User: What surface does this minibinder cover on its target, a deazaflavin-dependent nitroreductase family protein from Segniliparus?

Target: MAEGAYIFPKWFDRLQVTFMNPLVVKAAPYLPGFAQVVHKGRTSGKTFRTPVNPVQTKGRFVATLGHGTYTDWVRNLIAAGEGEVRFLGRSHRISNFRIVPPGDPGAGLPYIARKALKRIAVFTADID

Starting binder: SYEERLRELAERVDARARERGMPSVQEMRRRFAEHLGLDDDDELTEEDALLFDAIAIGNYALIALGGEAVLRAQ

Predicted structure:
């Protein structure tokens, strides 16, 4: 199931672009418009790699949360208090996680995030 | 540069889309913008517009080129 699918047209969703596809997972750190969230399972301790379409990666990391605030990668990052994102061939540590709830005006966030906040939550993090 | 990589990717995607009778990158970008409720009057910074393009083109590349072709282009 693709994180950020909410921001795509419905016909695009029917093309079955899934972020669980191993090739998508491998491509995400390098493909423009993508990032790979590296997070540790709270119970298992295993490392997971989840492709996302962030809406800001300069200065901080911002991503829309689709229909669920408590997706696996969000829950894992919040539990750990730290994590890693990979984009454009580089790894970045992230911290100071926040969830901005739906309905918040999103002052200071990028336009796409402010539009998304009319319907869904937004995740923000500092890039260390 | 990021802009150069994005332009090159868009050209490859556009060529494949034309070959297969699929919508152009420009048409896909327009549809994506329409879905998000964006127009020319919206308050978009240069960075917002570039990132919007990257998201649209990057996702369309997976559809038009497939994951393996995208990885080989790296």
């Amino acid at each position: 199931m693709a994180e950020g699918a909410y921001i795509f047209p419905k016909w695009f969703d029917r093309l079955q672009v899934t972020f669980m596809n191993p090739l998508v997972v491998k491509a995400a750190p390098y493909l423009p418009g993508f990032a790979q969230v590296v997070h540790k399972g709270r119970t298992s301790g295993k490392t997971f790699r989840t492709p996302v379409n962030p809406v800001q990666t300069k200065g901080r990391f911002v991503a829309t949360l689709g229909h669920g605030t408590y997706t696996d990668w969000v829950r894992n990052l919040i539990a750990a208090g730290e994590g890693e994102v990979r984009f454009l061939g580089r790894s970045h540590r992230i911290s100071n996680f926040r969830i901005v709830p739906p309905g918040d005006p999103g002052a200071g966030l990028p336009y796409i995030a402010r539009k998304a906040l009319k319907r869904i939550a937004v995740f923000t993090a500092d890039i260390d | 540069s990021y802009e150069e990589r994005l332009r090159e990717l868009a050209e490859r995607v556009d060529a494949r889309a034309r070959e297969r009778g699929m919508p152009s990158v420009q048409e896909m970008r327009r549809r994506f913008a329409e879905h998000l409720g964006l127009d020319d009057d919206d308050e978009l910074t240069e960075e917002d517009a570039l990132l919007f393009d990257a998201i649209a083109i990057g996702n369309y590349a997976l559809i038009a080129l497939g994951g393996e072709a995208v990885l080989r282009a790296q």

Reply: It covers a largely hydrophobic surface of helices and loops, including the target's Tyr6 to Phe12, Leu23 to Phe34, Asn53 to Lys58 and Pro110 to Lys115. All structures and binding outcomes here are computed predictions, unconfirmed by measurement. The 74-residue starting binder, our initial running best, has no reliably modelled position on the target.

User: What does H35I do in the binder's helix 2?

Reply: It ranks worse, so His35 stays. Isoleucine removes a ring capable of hydrogen bonding, but neither design docks reliably, so contacts cannot explain the result.

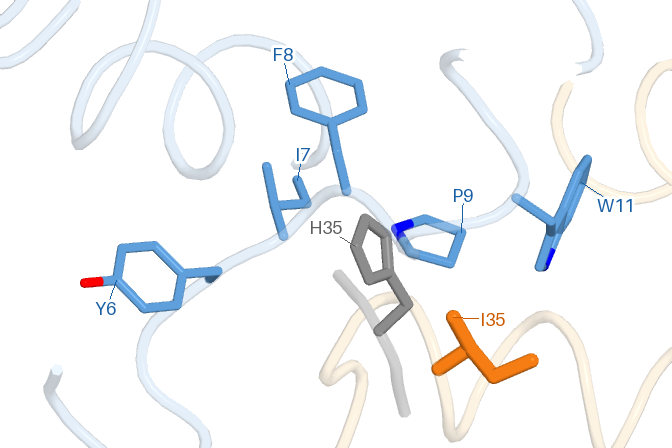
H35I, with the old side chain gray, the new one orange, and target Tyr6, Ile7, Phe8 and Pro9 blue. Dashes in these pictures mark polar contacts in a single prediction; the description keeps to bonds found in a majority of the models.

User: And L51N in helix 3?

Reply: Predicted binding is stronger, making this the running best. The binder now has a defined placement, with Asn51 against target Val55 and Gln56 and hydrogen-bonded to the Gln56 backbone. Leucine's side chain cannot make that bond, which plausibly explains the gain.

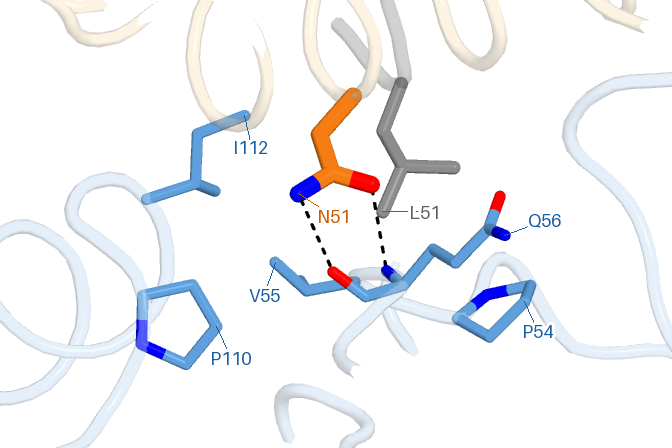
L51N beside target Pro54, Val55 and Gln56.

User: What about G58A in the same helix?

Reply: This change is expected to reduce affinity and is dropped. Gly58 grazes target Leu31, Pro32 and Phe34, while alanine leaves the placement uncertain. There may be no room for even a methyl group.

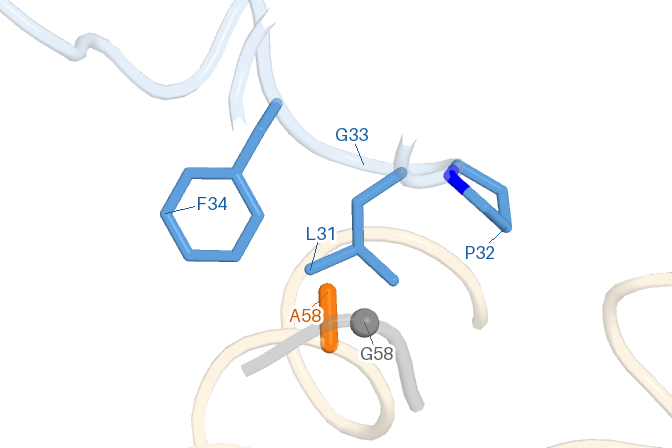
G58A with target Leu31, Pro32, Gly33 and Phe34.

User: How does I63F fare, also in helix 3?

Reply: Predicted affinity decreases, so Ile63 remains. Isoleucine meets target Phe12 and Leu15, whereas phenylalanine meets Trp11. Despite new contacts elsewhere, helix 2 loses contacts with target Tyr6, Pro9 and Phe12, suggesting that the larger ring shifts the binder.

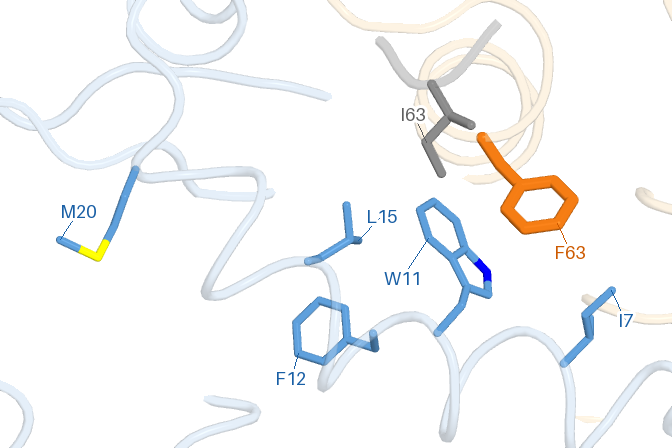
I63F near target Trp11, Phe12 and Leu15.

User: Suppose a step combines G67A and V70I in helix 4?

Reply: The pair ranks better and is carried forward. Gly67 only brushes target Leu23, but Ala67 rests against Leu23 and Val24. Position 70 trades target Lys26 for Leu31, and binder Leu71 picks up target Lys26 and Ala27, although some contacts near the target's N-terminus disappear. Fuller hydrophobic packing probably helps, but neither change can be credited alone.

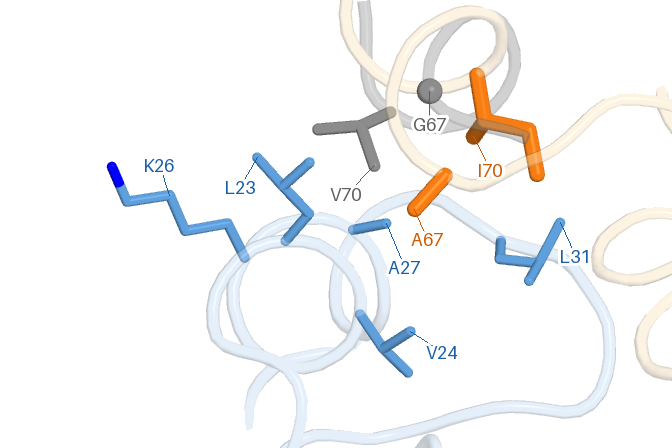
G67A and V70I with target Leu23, Val24, Lys26 and Leu31.

User: What follows from D42V in a loop, with A54Y in helix 3?

Reply: Predicted binding is weaker, and neither is kept. Valine gives up Asp42's hydrogen bond to target Tyr111. Ala54 skims target Pro32 and Gly33, while Tyr54 lies against Pro32 and Gln56. Binder Tyr2 also loses its bond to the target's Gly33 backbone. The lost bonds may outweigh the added packing.

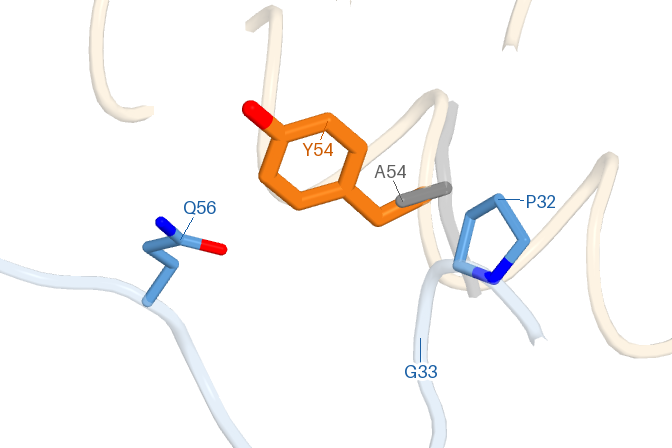
A54Y beside target Pro32, Gly33 and Gln56.

User: And D48I in helix 3?

Reply: It ranks far worse, so Asp48 stays. Aspartate sits against target Tyr111 and hydrogen-bonds to its backbone. Isoleucine cannot supply that bond, and the binder no longer docks reliably, which suggests a polar anchor here.

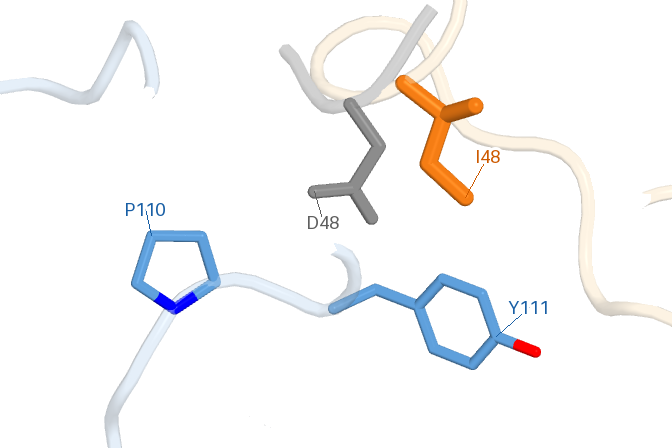
D48I with target Pro110 and Tyr111.

User: What does L6I do in helix 1?

Reply: Predicted affinity decreases sharply, and Leu6 is retained. Leucine contacts target Pro32, while the isoleucine variant has no dependable placement. Branching nearer the backbone may disturb the helix or its fit.

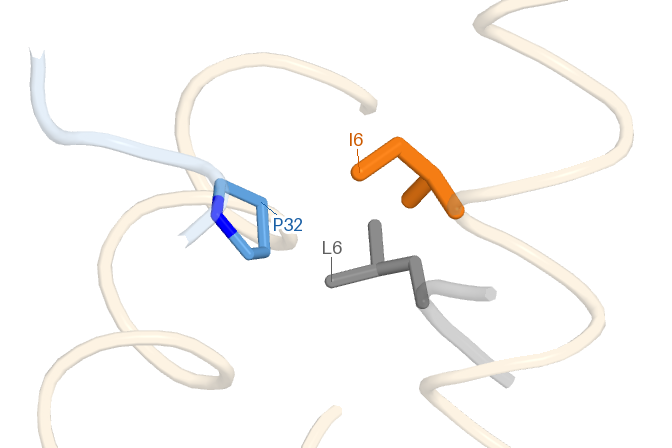
L6I next to target Pro32.

User: How about N51Q and I55F in helix 3, plus A67G and V70 restored by I70V?

Reply: This step ranks far worse and is discarded. Beforehand, Asn51 bonds to target Gln56, Ile55 meets target Phe8, and Ala67 and Ile70 cover target Leu23, Val24 and Leu31. Afterwards, the placement is uncertain. The step undoes the favorable helix 4 pair while enlarging two interface side chains, so the causes cannot be separated.

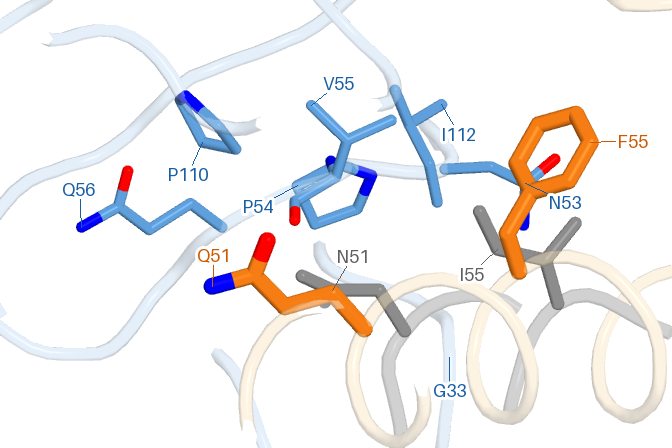
N51Q and I55F near target Asn53, Val55, Gln56 and Ile112.

User: What happens with E47Q and L62M in helix 3?

Reply: Together they are expected to reduce affinity, so both are dropped. Glu47 leans on target Thr57, whereas Gln47 only grazes Gln56. Met62 keeps leucine's target partners, Leu15, Val24, Leu31 and Phe34. Binder Ile55 gains target Ile112, but binder Tyr2 loses its bond to target Gly33. Looser contact with these loops may be the cost.

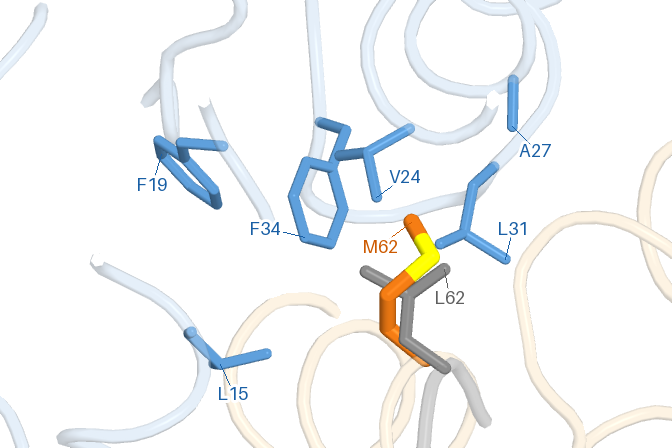
L62M among target Leu15, Val24, Leu31 and Phe34.

User: And R5N, F32L, L38I and I63A together?

Reply: Predicted binding is weaker, leaving the running best unchanged. In helix 1, Asn5 loses arginine's bond to the target's Tyr30 backbone. In helix 2, Leu32 keeps target Pro9 but loses Phe8, while Ala63 keeps target Leu15 but loses Trp11. Loop residue 38 meets target Tyr111 either way. Binder Tyr2 and His35 also lose bonds to the target backbone. The smaller side chains probably cover the aromatic patch less well, though no change is isolated.

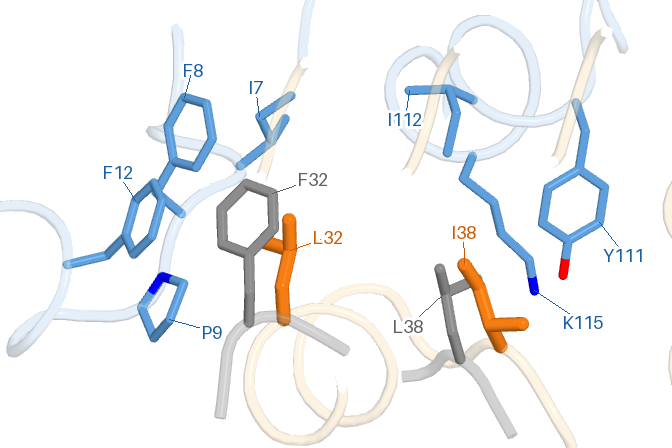
F32L and L38I with target Phe8, Pro9 and Tyr111.

User: What about R29V in helix 2?

Reply: Predicted affinity increases, and Val29 joins the running best. Neither residue touches the target consistently. Binder Ile55 gains contact with target Asn53, so the effect may be indirect, but the contacts give no clear explanation.

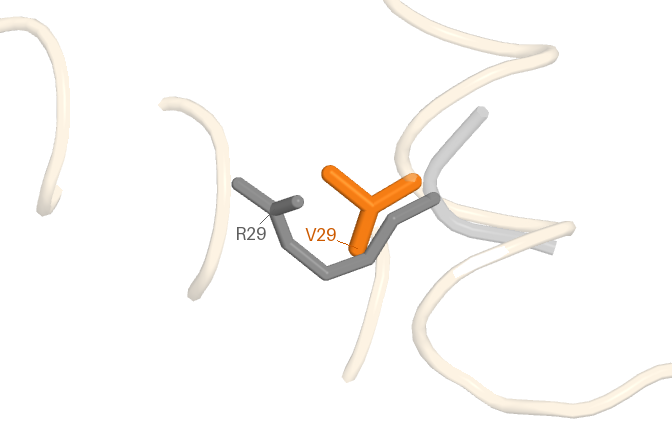
R29V, with no target residue close enough to be drawn.

User: How does a step with E8A, L38I, A49R and F52V turn out?

Reply: It is expected to enhance affinity, and all four are kept. Positions 8 in helix 1 and 49 in helix 3 make no lasting target contact before or after. Ile38 still meets target Tyr111, and Val52 meets target Ile112 as phenylalanine does. With the same partners throughout, the source of the gain is unclear.

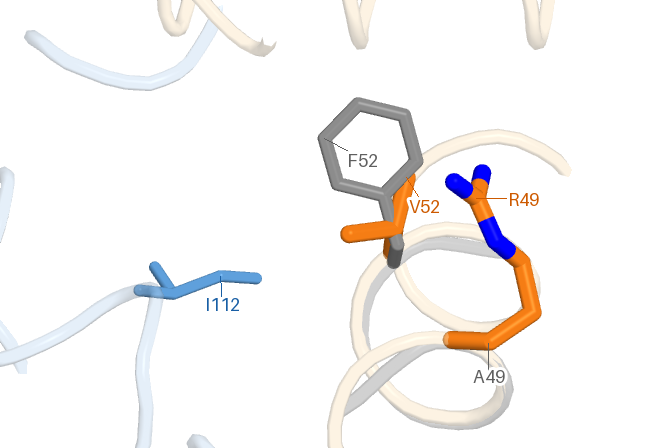
F52V and A49R with target Ile112.

User: And M28I in helix 2, with I55V?

Reply: Predicted binding is much weaker, so neither is adopted. Residue 28 still meets target Trp11, while the shorter Val55 keeps target Phe8 but loses Asn53. Binder Leu36 loses target Ile112, although binder Phe32 gains target Pro9 and Phe12. Valine may leave a gap, but the branching of Ile28 could also matter.

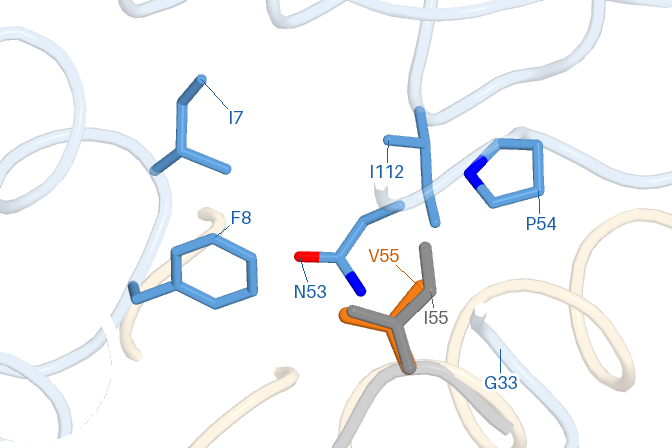
I55V near target Phe8, Asn53 and Ile112.

User: What does R5K do?

Reply: It ranks about the same, and Arg5 stays. Arginine now lies against target Leu88 and bonds to its backbone, while lysine just brushes Pro32 and Leu88. That bond apparently contributes little, at least when a long, positive side chain remains.

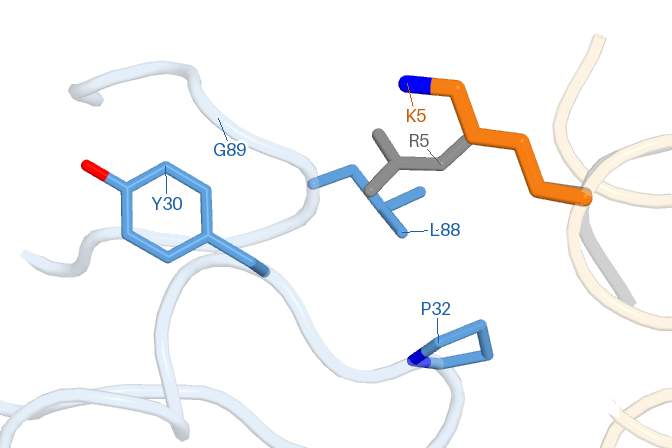
R5K beside target Pro32 and Leu88.

User: What about L62G?

Reply: Predicted affinity decreases greatly, so Leu62 remains. Leucine nestles among target Val24, Leu31 and Phe34, whereas glycine makes only slight contact with Thr18. Binder Leu9 gains target Leu31, but glycine probably leaves a hydrophobic hollow unfilled and may loosen helix 3.

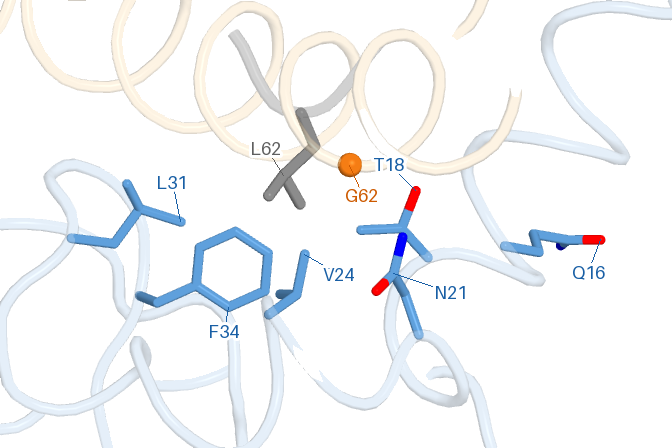
L62G with target Thr18, Val24, Leu31 and Phe34.

User: And R5Y, L36A, I38L and I70L?

Reply: The combination ranks far worse and is dropped. Tyr5 exchanges arginine's bond to target Leu88 for one to the Tyr30 backbone, and touches Pro32. In helix 2, Ala36 loses leucine's contact with target Ile112, merely skimming Ile7 and Lys115. Leu38 adds target Ile112 and Lys115 to Tyr111, and residue 70 keeps target Leu31. Hydrogen bonds from binder Asp42 to target Tyr111 and binder Asn59 to target Asn53 vanish. These losses may outweigh the new contacts, but no single change can be blamed.

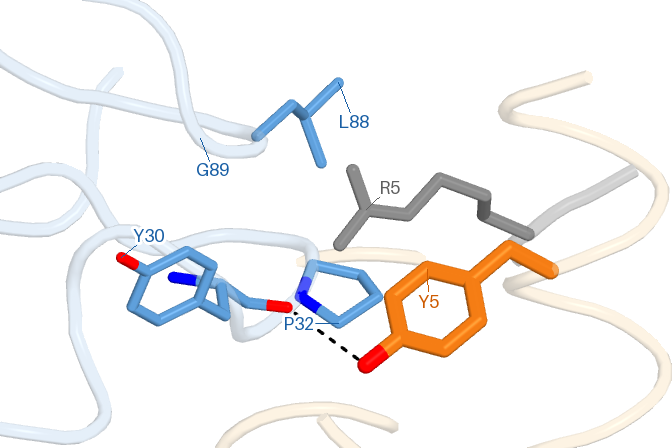
R5Y near target Tyr30, Pro32 and Leu88.

User: Which design is best overall?

Reply: The one carrying E8A, R29V, L38I, A49R, L51N, F52V, G67A and V70I. It ranks far better than the start, and its interface is confidently modelled.

Its sequence: SYEERLRALAERVDARARERGMPSVQEMVRRFAEHLGIDDDDELTEEDRLNVDAIAIGNYALIALGAEAILRAQ

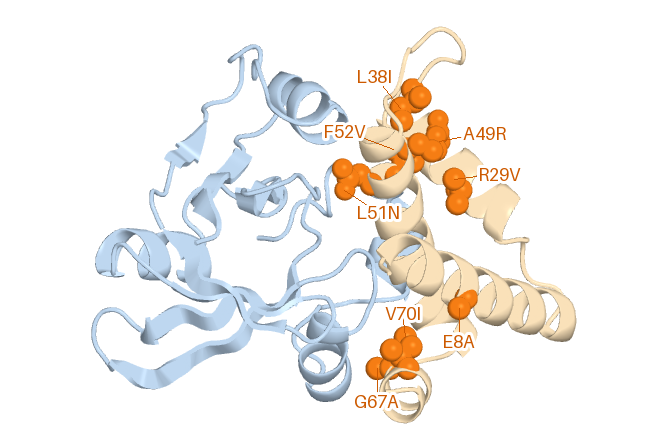
The whole final complex, with the target pale blue, the binder pale orange and side chains that differ from the start as orange spheres.

User: What does this target want from a binder?

Reply: The predictions favor closely fitted hydrophobic side chains. Binder Leu62, Ala67, Ile70 and Leu71 cover the target patch around Leu23, Val24, Leu31 and Phe34. Binder Met28, Phe32, Ile55 and Ile63 cover target Phe8, Trp11 and Phe12, while binder Leu36, Ile38 and Val52 meet target Tyr111 and Ile112.

They also favor polar side chains where the target offers hydrogen bonds. Binder Asn51, Asp48, His35 and Tyr2 reach the target backbone at Gln56, Tyr111, Tyr6 and Phe8, and Gly33, respectively. Binder Asp42 and Asn59 add bonds to target Tyr111 and Asn53.

The single changes argue against aliphatic residues in place of the binder's His35, Asp48 or Asn51, added bulk at Gly58 or Ile63, isoleucine at position 6, and removing the side chain of Leu62. Positions away from the interface deserve attention too, since the predictions favor valine over arginine at 29.